A minibinder on the helical face of a SnoaL-like protein

The binder covered a patch of short helices and adjoining loops, where hydrophobic side chains lay among histidines and positively charged residues. This surface belonged to a SnoaL-like domain-containing protein from Gammaproteobacteria. All structures and outcomes described here were computed, and none was tested experimentally.

Target sequence: MFRNKIQTLSAISLGLALLSPVSALAHGNEKPAAPALFVGESTAAAQAVKAFHQALRAGDAKAVRAMLADDVLIVEGNGVERSADEYASHHMLADMKFMAAVQVEALEHQTKVLGKVAYSVSRSQLTGDYKGKPVDVISKETLVLVDTGAGWKIVHVHWSH

Starting 94-residue minibinder: SEEEINAEFERLLDRLIDAYEDVDEAEEELRRHHHHHHHHHHHHLHQALEELERAEQEFLDFLLRHPPTPEQLELVKYAPQGFYKKYLEALAQQ

Computed backbone of the complex, before any changes:
């Protein structure tokens, strides 16, 4: 059932920042706090990721292309696109078609800024039907971004499920 | 009518995207099963490539008869397998 080129992620967080530091219980702090699942959401890098996901979901081909560095490296399954133009001319419209057919629930989105580089890791539950087949998977996405001075651009994408 | 033309544009582009996806699936099947039952997977790939060629040709013929709107042209630019170059070449031969 695996389609290595169609499985894409649109993990737009609808403004829910779930930070769940659970206070320590009585008689000491023996229970660890639950891990935070939504981290770094207010950063400019995270906002760029959300804009990228929104453009994919909306079928906005021009916006998606503009958010990718020209030499972006995109990995999914056994496939690799080695430029934004290669992605745009091979999988972009198919990814948008898939994303339009599924519902997306953000499970986790963590963004970390390390100077002029950032990474974004997200997990999303995808459900629906695509081309007559049910979809019920957890999609994983890693993005690496670079601050160009005029905004964050995506230089690496890894999608899996 | 304009509505019928726009609906046909969407159908033909969708057919092209689906044909491209089927070629990719058929190629992945060959990679997964290269030491098993190769006959079935080569047949699928051959059929997928034939469909891709038909989808490309039908969309080209349509676009030559019904030039795309600016919005539609943006989608044609991103059509898979270098379709836009084929479209520009076909325009140049008119």
């Amino acid at each position: 059932m695996f389609r290595n080129k169609i499985q894409t992620l649109s993990a737009i967080s609808l403004g829910l920042a779930l930070l769940s530091p659970v206070s320590a219980l009585a008689h000491g702090n023996e229970k660890p706090a639950a891990p935070a699942l939504f981290v770094g959401e207010s950063t400019a890098a995270a906002q760029a990721v959300k804009a990228f996901h929104q453009a994919l979901r909306a079928g906005d081909a021009k916006a998606v292309r503009a958010m990718l560095a020209d030499d972006v490296l995109i990995v999914e399954g056994n496939g690799v696109e080695r430029s934004a133009d290669e992605y745009a001319s091979h999988h972009m419209l198919a990814d948008m078609k898939f994303m339009a057919a599924v519902q997306v629930e953000a499970l986790e989105h963590q963004t970390k800024v390390l100077g002029k580089v950032a990474y974004s890791v997200s997990r999303s539950q995808l459900t629906g039907d695509y081309k007559g087949k049910p979809v019920d998977v957890i999609s994983k996405e890693t993005l690496v971004l670079v601050d160009t001075g005029a905004g964050w651009k995506i230089v690496h994408v890894h999608w899996s499920h | 009518s304009e509505e019928e033309i726009n609906a046909e544009f969407e159908r033909l582009l969708d057919r092209l995207i689906d044909a491209y996806e089927d070629v990719d699936e058929a190629e992945e099947e060959l990679r997964r099963h290269h030491h098993h039952h190769h006959h079935h997977h080569h047949h699928h790939l051959h059929q997928a490539l034939e469909e891709l060629e038909r989808a490309e040709q039908e969309f080209l013929d349509f676009l030559l008869r019904h030039p795309p709107t600016p919005e539609q042209l943006e989608l044609v630019k991103y059509a898979p397998q270098g379709f836009y170059k084929k479209y520009l070449e076909a325009l140049a031969q008119q």

The binder's first helix laid Ile17 against target Leu93 and Ala94, and Tyr20 against target His90 and His91, while its Asp14, Asp18 and Glu21 paired with target lysines. Tyr78, on the binder's third helix, rested on a neighbouring, largely hydrophobic patch. Each mutant was made from the current lead, initially this design, and compared with it.

With p.Asp18Tyr + p.Leu75Thr + p.Gln81Tyr, the predicted hold on the target was essentially unchanged. The binder shifted, and its position 18 traded salt bridges to target Lys97 and Lys131 for packing on Tyr130 and Lys131. Position 81 lost a backbone hydrogen bond to target Ser89, while Thr75 settled against target Leu93. New contacts, including a salt bridge from binder Glu10 to Lys97, may have offset the losses. The starting design stayed the lead.

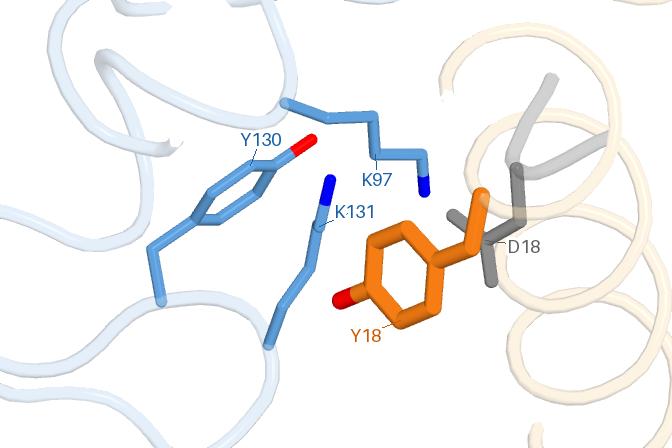
The p.Asp18Tyr replacement near target Lys97, Tyr130 and Lys131, with the old side chain gray, the new one orange and target residues blue. Only one of the repeated predictions is pictured each time, with dashes for its possible hydrogen bonds; the text counts only contacts that most of the models share.

For p.Glu21Arg + p.Asp24Gln + p.Glu25Ser, predicted binding suffered greatly. The mutant could not be placed reliably on the target. Binder Glu21 had paired with target Lys131, so an arginine there might have been repelled, but three acids disappeared together and none could be blamed alone.

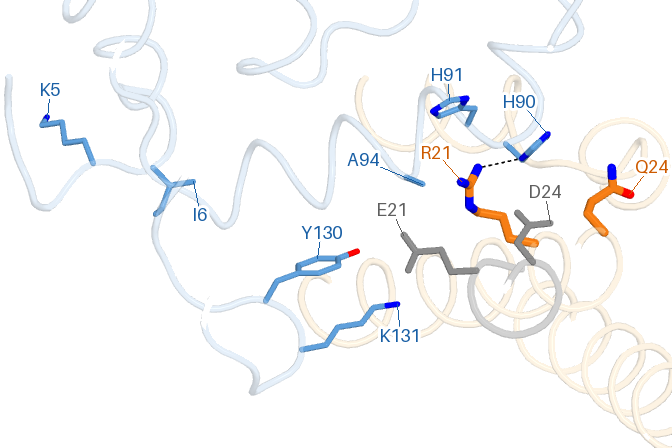
The p.Glu21Arg and p.Asp24Gln replacements near target His90, His91, Ala94 and Lys131.

The binder bearing p.Tyr20Phe + p.Glu28Thr + p.Ala79Asn was predicted to engage far less tightly than the current lead. Its position on the target was uncertain. Binder Tyr20 and Glu28 had hydrogen-bonded to target His91 and Asn78 respectively; phenylalanine lacks the hydroxyl, and threonine has less reach. Those losses, or crowding at loop position 79, could have contributed.

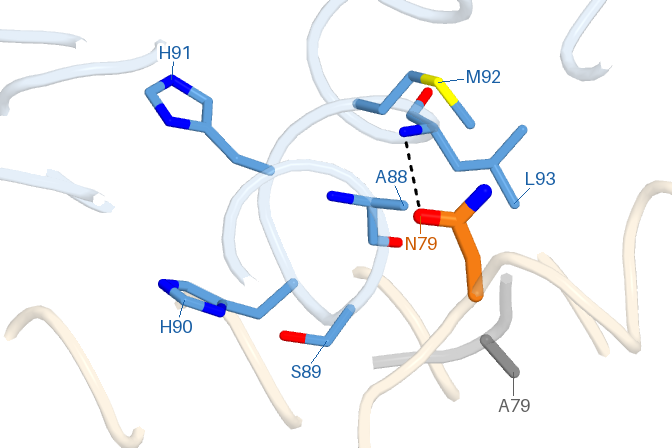
The p.Ala79Asn replacement beside target Ala88 through Leu93.

The p.Glu21Phe replacement was predicted to reduce affinity. The ring lay against target Phe2 and Ala94, but glutamate's hydrogen bond to Tyr130 and salt bridge to Lys131 were gone. A rigid aromatic group apparently offered too little in return.

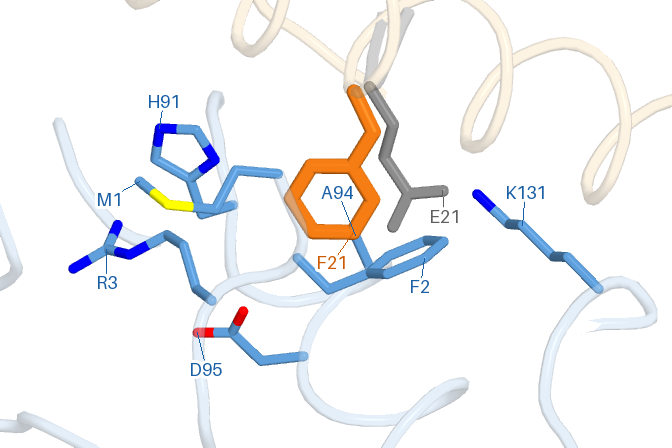
The p.Glu21Phe replacement near target Phe2, Ala94 and Lys131.

With p.Gln81Gly, the modelled hold tightened greatly, and this mutant became the lead. The contacts did not explain the gain: the binder's loop lost its backbone hydrogen bond to target Ser89, and its Glu21 lost the bond to target Tyr130. Glycine tolerates backbone angles that other residues resist, so it may have relieved strain in the loop.

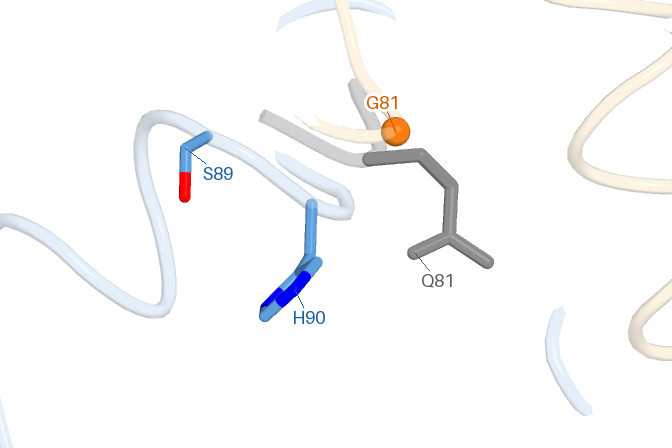
The p.Gln81Gly replacement beside target Ser89 and His90.

For p.Glu21Met + p.Asp24Glu, predicted binding improved, and both replacements were carried forward. In the current lead, Glu21 had been packing only on target Ala94; methionine added His91. Binder Asp24 had just grazed that histidine, whereas glutamate, one carbon longer, packed against it and formed a hydrogen bond. Both first-helix positions now met His91, though their contributions could not be separated.

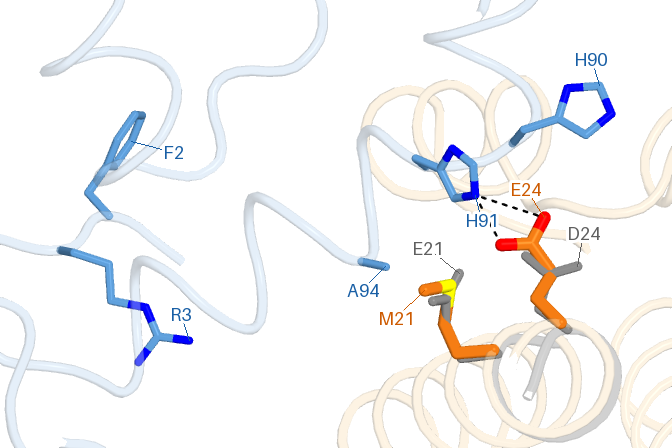
The p.Glu21Met and p.Asp24Glu replacements near target His90, His91 and Ala94.

The binder bearing p.Tyr78Phe + p.Pro80Leu was predicted to engage less tightly than the current lead. Its ring at 78 left target Ala88, Met92 and Leu93 to lie against Ala61, Lys62 and Arg65. Leu80 gained a backbone hydrogen bond to Ala88 and packing on Leu93, but binder Met21 and Glu24 lost their contacts with His91, and Asp18 its salt bridge to Lys97. The losses seemed to outweigh the gains.

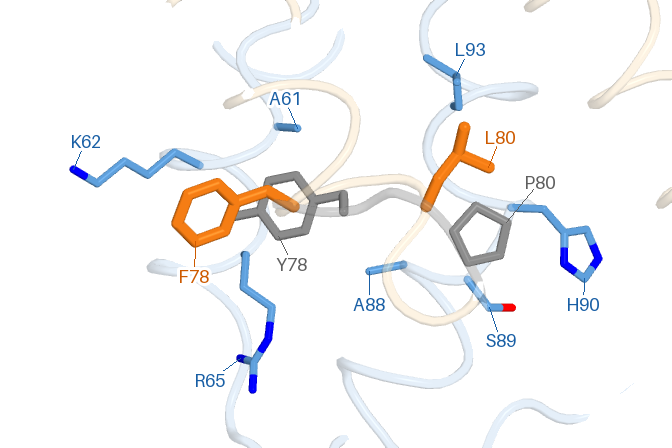
The p.Tyr78Phe and p.Pro80Leu replacements near target Ala61, Arg65, Ala88 and Leu93.

The p.Asp14Glu replacement was predicted to lower affinity. The longer acid still lay against target Lys97 and formed a salt bridge that aspartate lacked in this comparison. The contacts therefore gave no reason for the decline, a reminder that an added interaction need not improve a design.

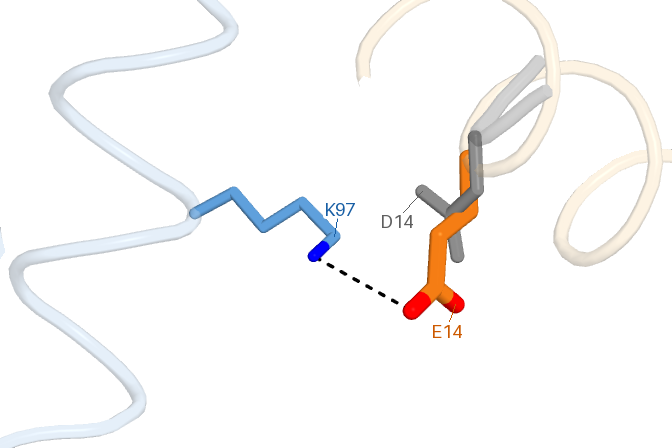
The p.Asp14Glu replacement beside target Lys97.

With p.Glu89Ala, the computed hold stayed about the same, and the replacement was not kept. This position on the binder's fourth helix made no lasting target contact with either side chain.

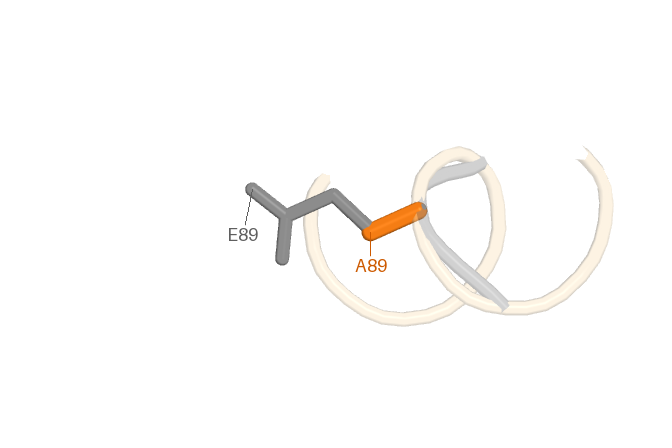
The p.Glu89Ala replacement, with the old binder laid onto the new pose and no target residue near enough to draw.

For p.Asn6Asp + p.His43Arg, predicted binding was essentially unaffected. Neither position, on the binder's first and second helices, consistently touched the target. Binder Leu13 picked up packing on target Leu93 without evident benefit, and the lead stood.

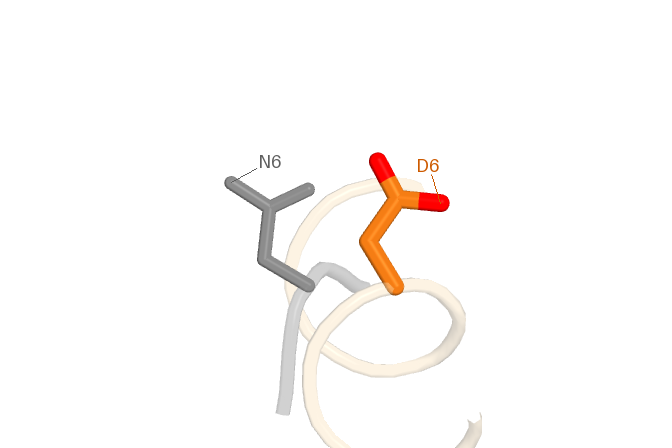
The p.Asn6Asp replacement, with no target residue near enough to draw.

The binder bearing p.Leu75Tyr was expected to engage about as tightly as the current lead. On the binder's third helix, leucine had only brushed target Leu93; tyrosine packed on Ala61 and Leu93 and hydrogen-bonded to the Gly59 backbone. The position seemed to have room for a ring without needing one, and leucine stayed.

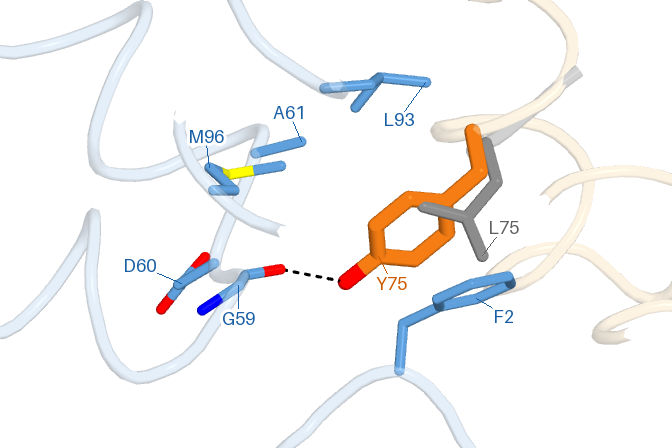
The p.Leu75Tyr replacement near target Gly59, Ala61 and Leu93.

The combination p.Ile17Val + p.Met21Ser + p.Tyr78Leu was predicted to reduce affinity sharply. All three side chains shrank, and the binder shifted. Its Val17 still met target Leu93 and Ala94, but Ser21 no longer reached His91, and Leu78 lost Ala61. Thinner hydrophobic packing was a plausible shared cause.

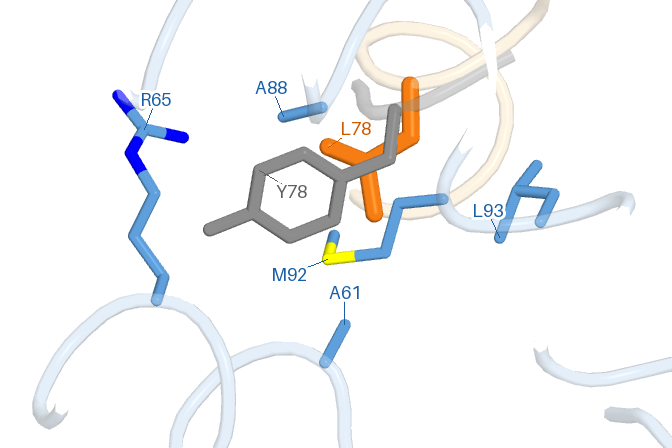
The p.Tyr78Leu replacement among target Ala61, Arg65, Ala88, Met92 and Leu93.

With p.Asn6Asp alone, the predicted hold was again about the same. The added charge made no stable contact with the target and was not retained.

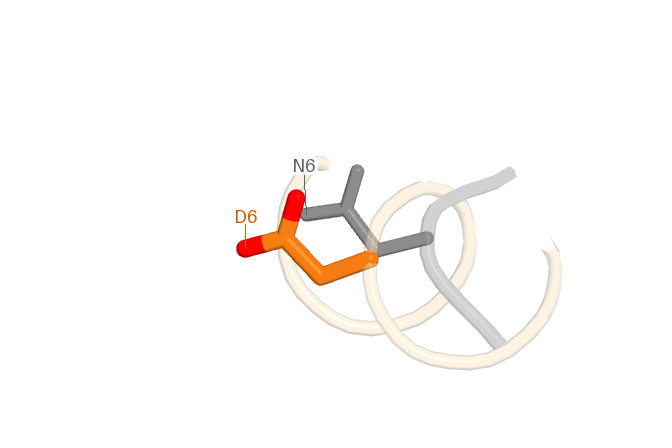
The lone p.Asn6Asp replacement, with no target residue within drawing range.

For p.Asp18Ala, predicted binding suffered. Binder Asp18 had formed salt bridges to target Lys97 and Lys131, whereas alanine only skimmed Lys131. Tyrosine had been tolerated here alongside other replacements, so the likely problem was removing the charge without supplying packing in its place.

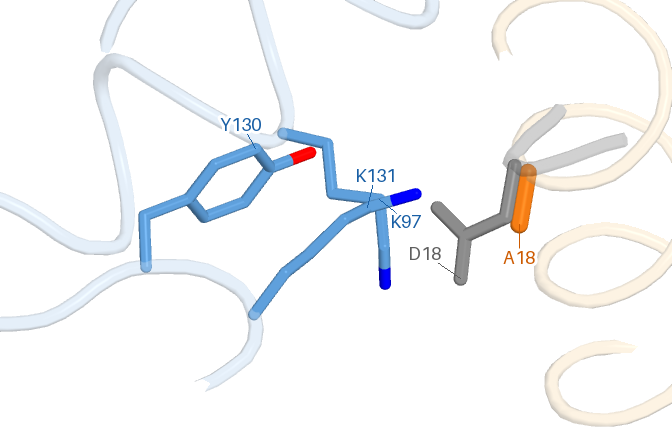
The p.Asp18Ala replacement near target Lys97, Tyr130 and Lys131.

The binder bearing p.Tyr20Thr + p.Glu74Trp + p.Pro80Ala was predicted to engage far less tightly than the current lead. Its Tyr20 and Pro80 had both rested on target His90, and neither smaller substitute did. Trp74 spread over target Ala61, Lys62, Arg65 and Met92, but the binder moved and its Tyr78 lost Ala61 and Leu93. Uncovering His90 and displacing Tyr78 may both have been costly.

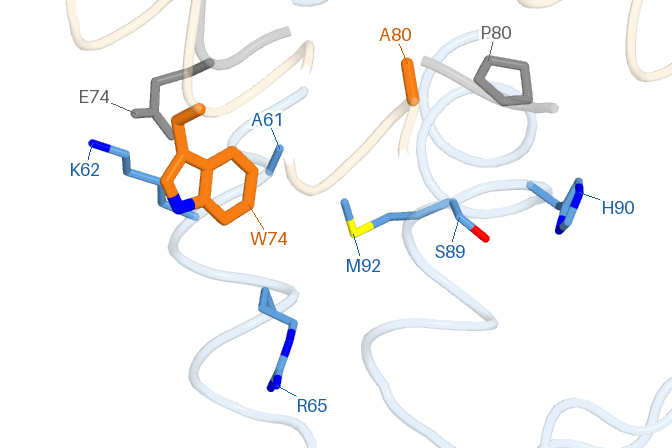
The p.Glu74Trp and p.Pro80Ala replacements near target Ala61, Lys62, Arg65, His90 and Met92.

The combination p.Arg32Glu + p.Glu56Gln + p.Tyr78Trp was predicted to enhance affinity, and all three entered the lead. Binder Trp78 kept target Ala88, Met92 and Leu93, gave up Ala61, and added Arg65, Asp85 and Ser89. Binder Glu32 only grazed target Asn78, and Gln56 had no persistent contact. The broader indole ring was thus the likeliest contributor, although it was never tested alone.

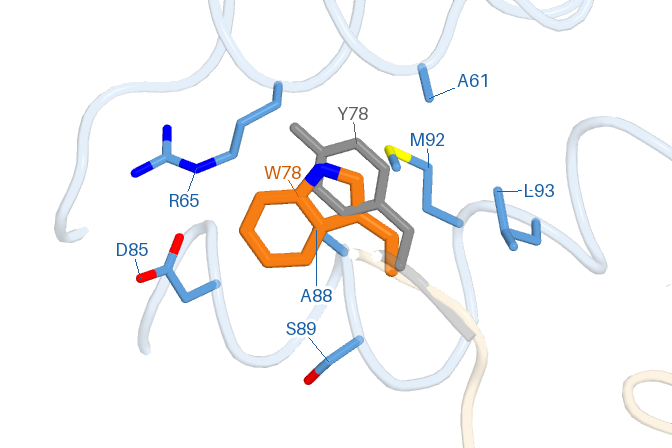
The p.Tyr78Trp replacement among target Arg65, Asp85, Ala88, Ser89, Met92 and Leu93.

With p.Asp14Ala + p.Ile17Leu + p.Met21Asp, the predicted hold loosened greatly. No dependable binding arrangement emerged. In the current lead, Asp14 had paired with target Lys97, Ile17 had covered Leu93 and Ala94, and Met21 had met Arg3, His91 and Ala94. Removing a charge, reshaping a hydrophobic side chain and substituting a short acid might each have unsettled the first helix.

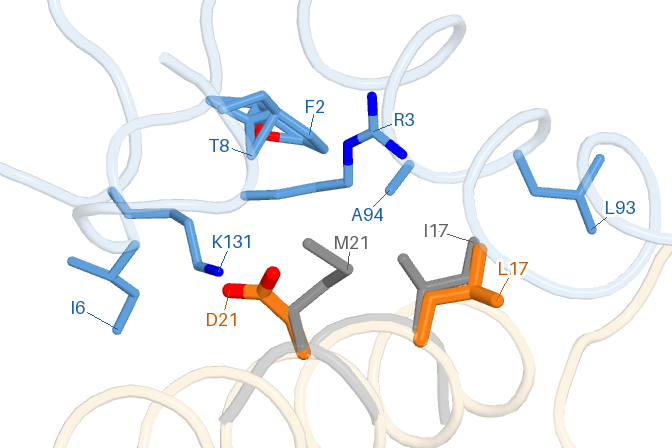
The p.Met21Asp and p.Ile17Leu replacements near target Arg3, Leu93, Ala94 and Lys131, with the mutant laid onto the earlier design's pose.

The best design overall carried p.Glu21Met + p.Asp24Glu + p.Arg32Glu + p.Glu56Gln + p.Tyr78Trp + p.Gln81Gly. It was predicted to bind far better than the starting design, with a confidently modelled interface.

Final sequence: SEEEINAEFERLLDRLIDAYMDVEEAEEELREHHHHHHHHHHHHLHQALEELERAQQEFLDFLLRHPPTPEQLELVKWAPGGFYKKYLEALAQQ

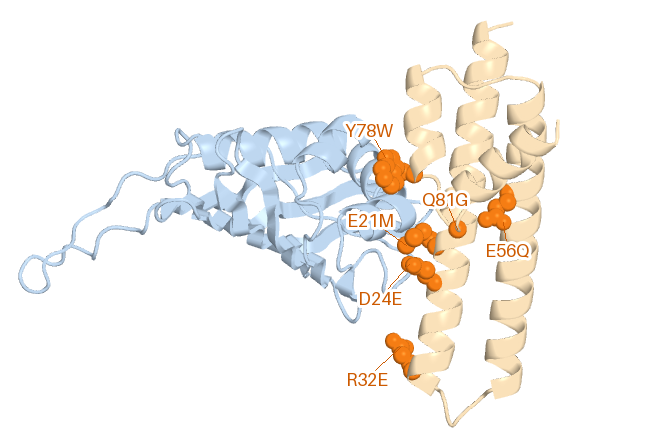
The final complex, with the target pale blue, the binder pale orange and side chains differing from the start as orange spheres.

The predictions favored a binder with hydrophobic Ile17 over target Leu93 and Ala94, flexible Met21 and a long acid at 24 against target His91, and a broad aromatic at 78 over target Ala88, Met92 and Leu93. They also favored aspartates at binder positions 14 and 18 facing the target's lysines, Tyr20 and Pro80 on target His90, and glycine at 81, the clearest single gain. Support for positions 17, 20, 24, 78 and 80 came only from combined replacements. The changes to avoid were phenylalanine at 21, a longer acid at 14, alanine at 18, and shrinking several packing residues together, while altering positions 6, 43 and 89, away from the interface, made little predicted difference.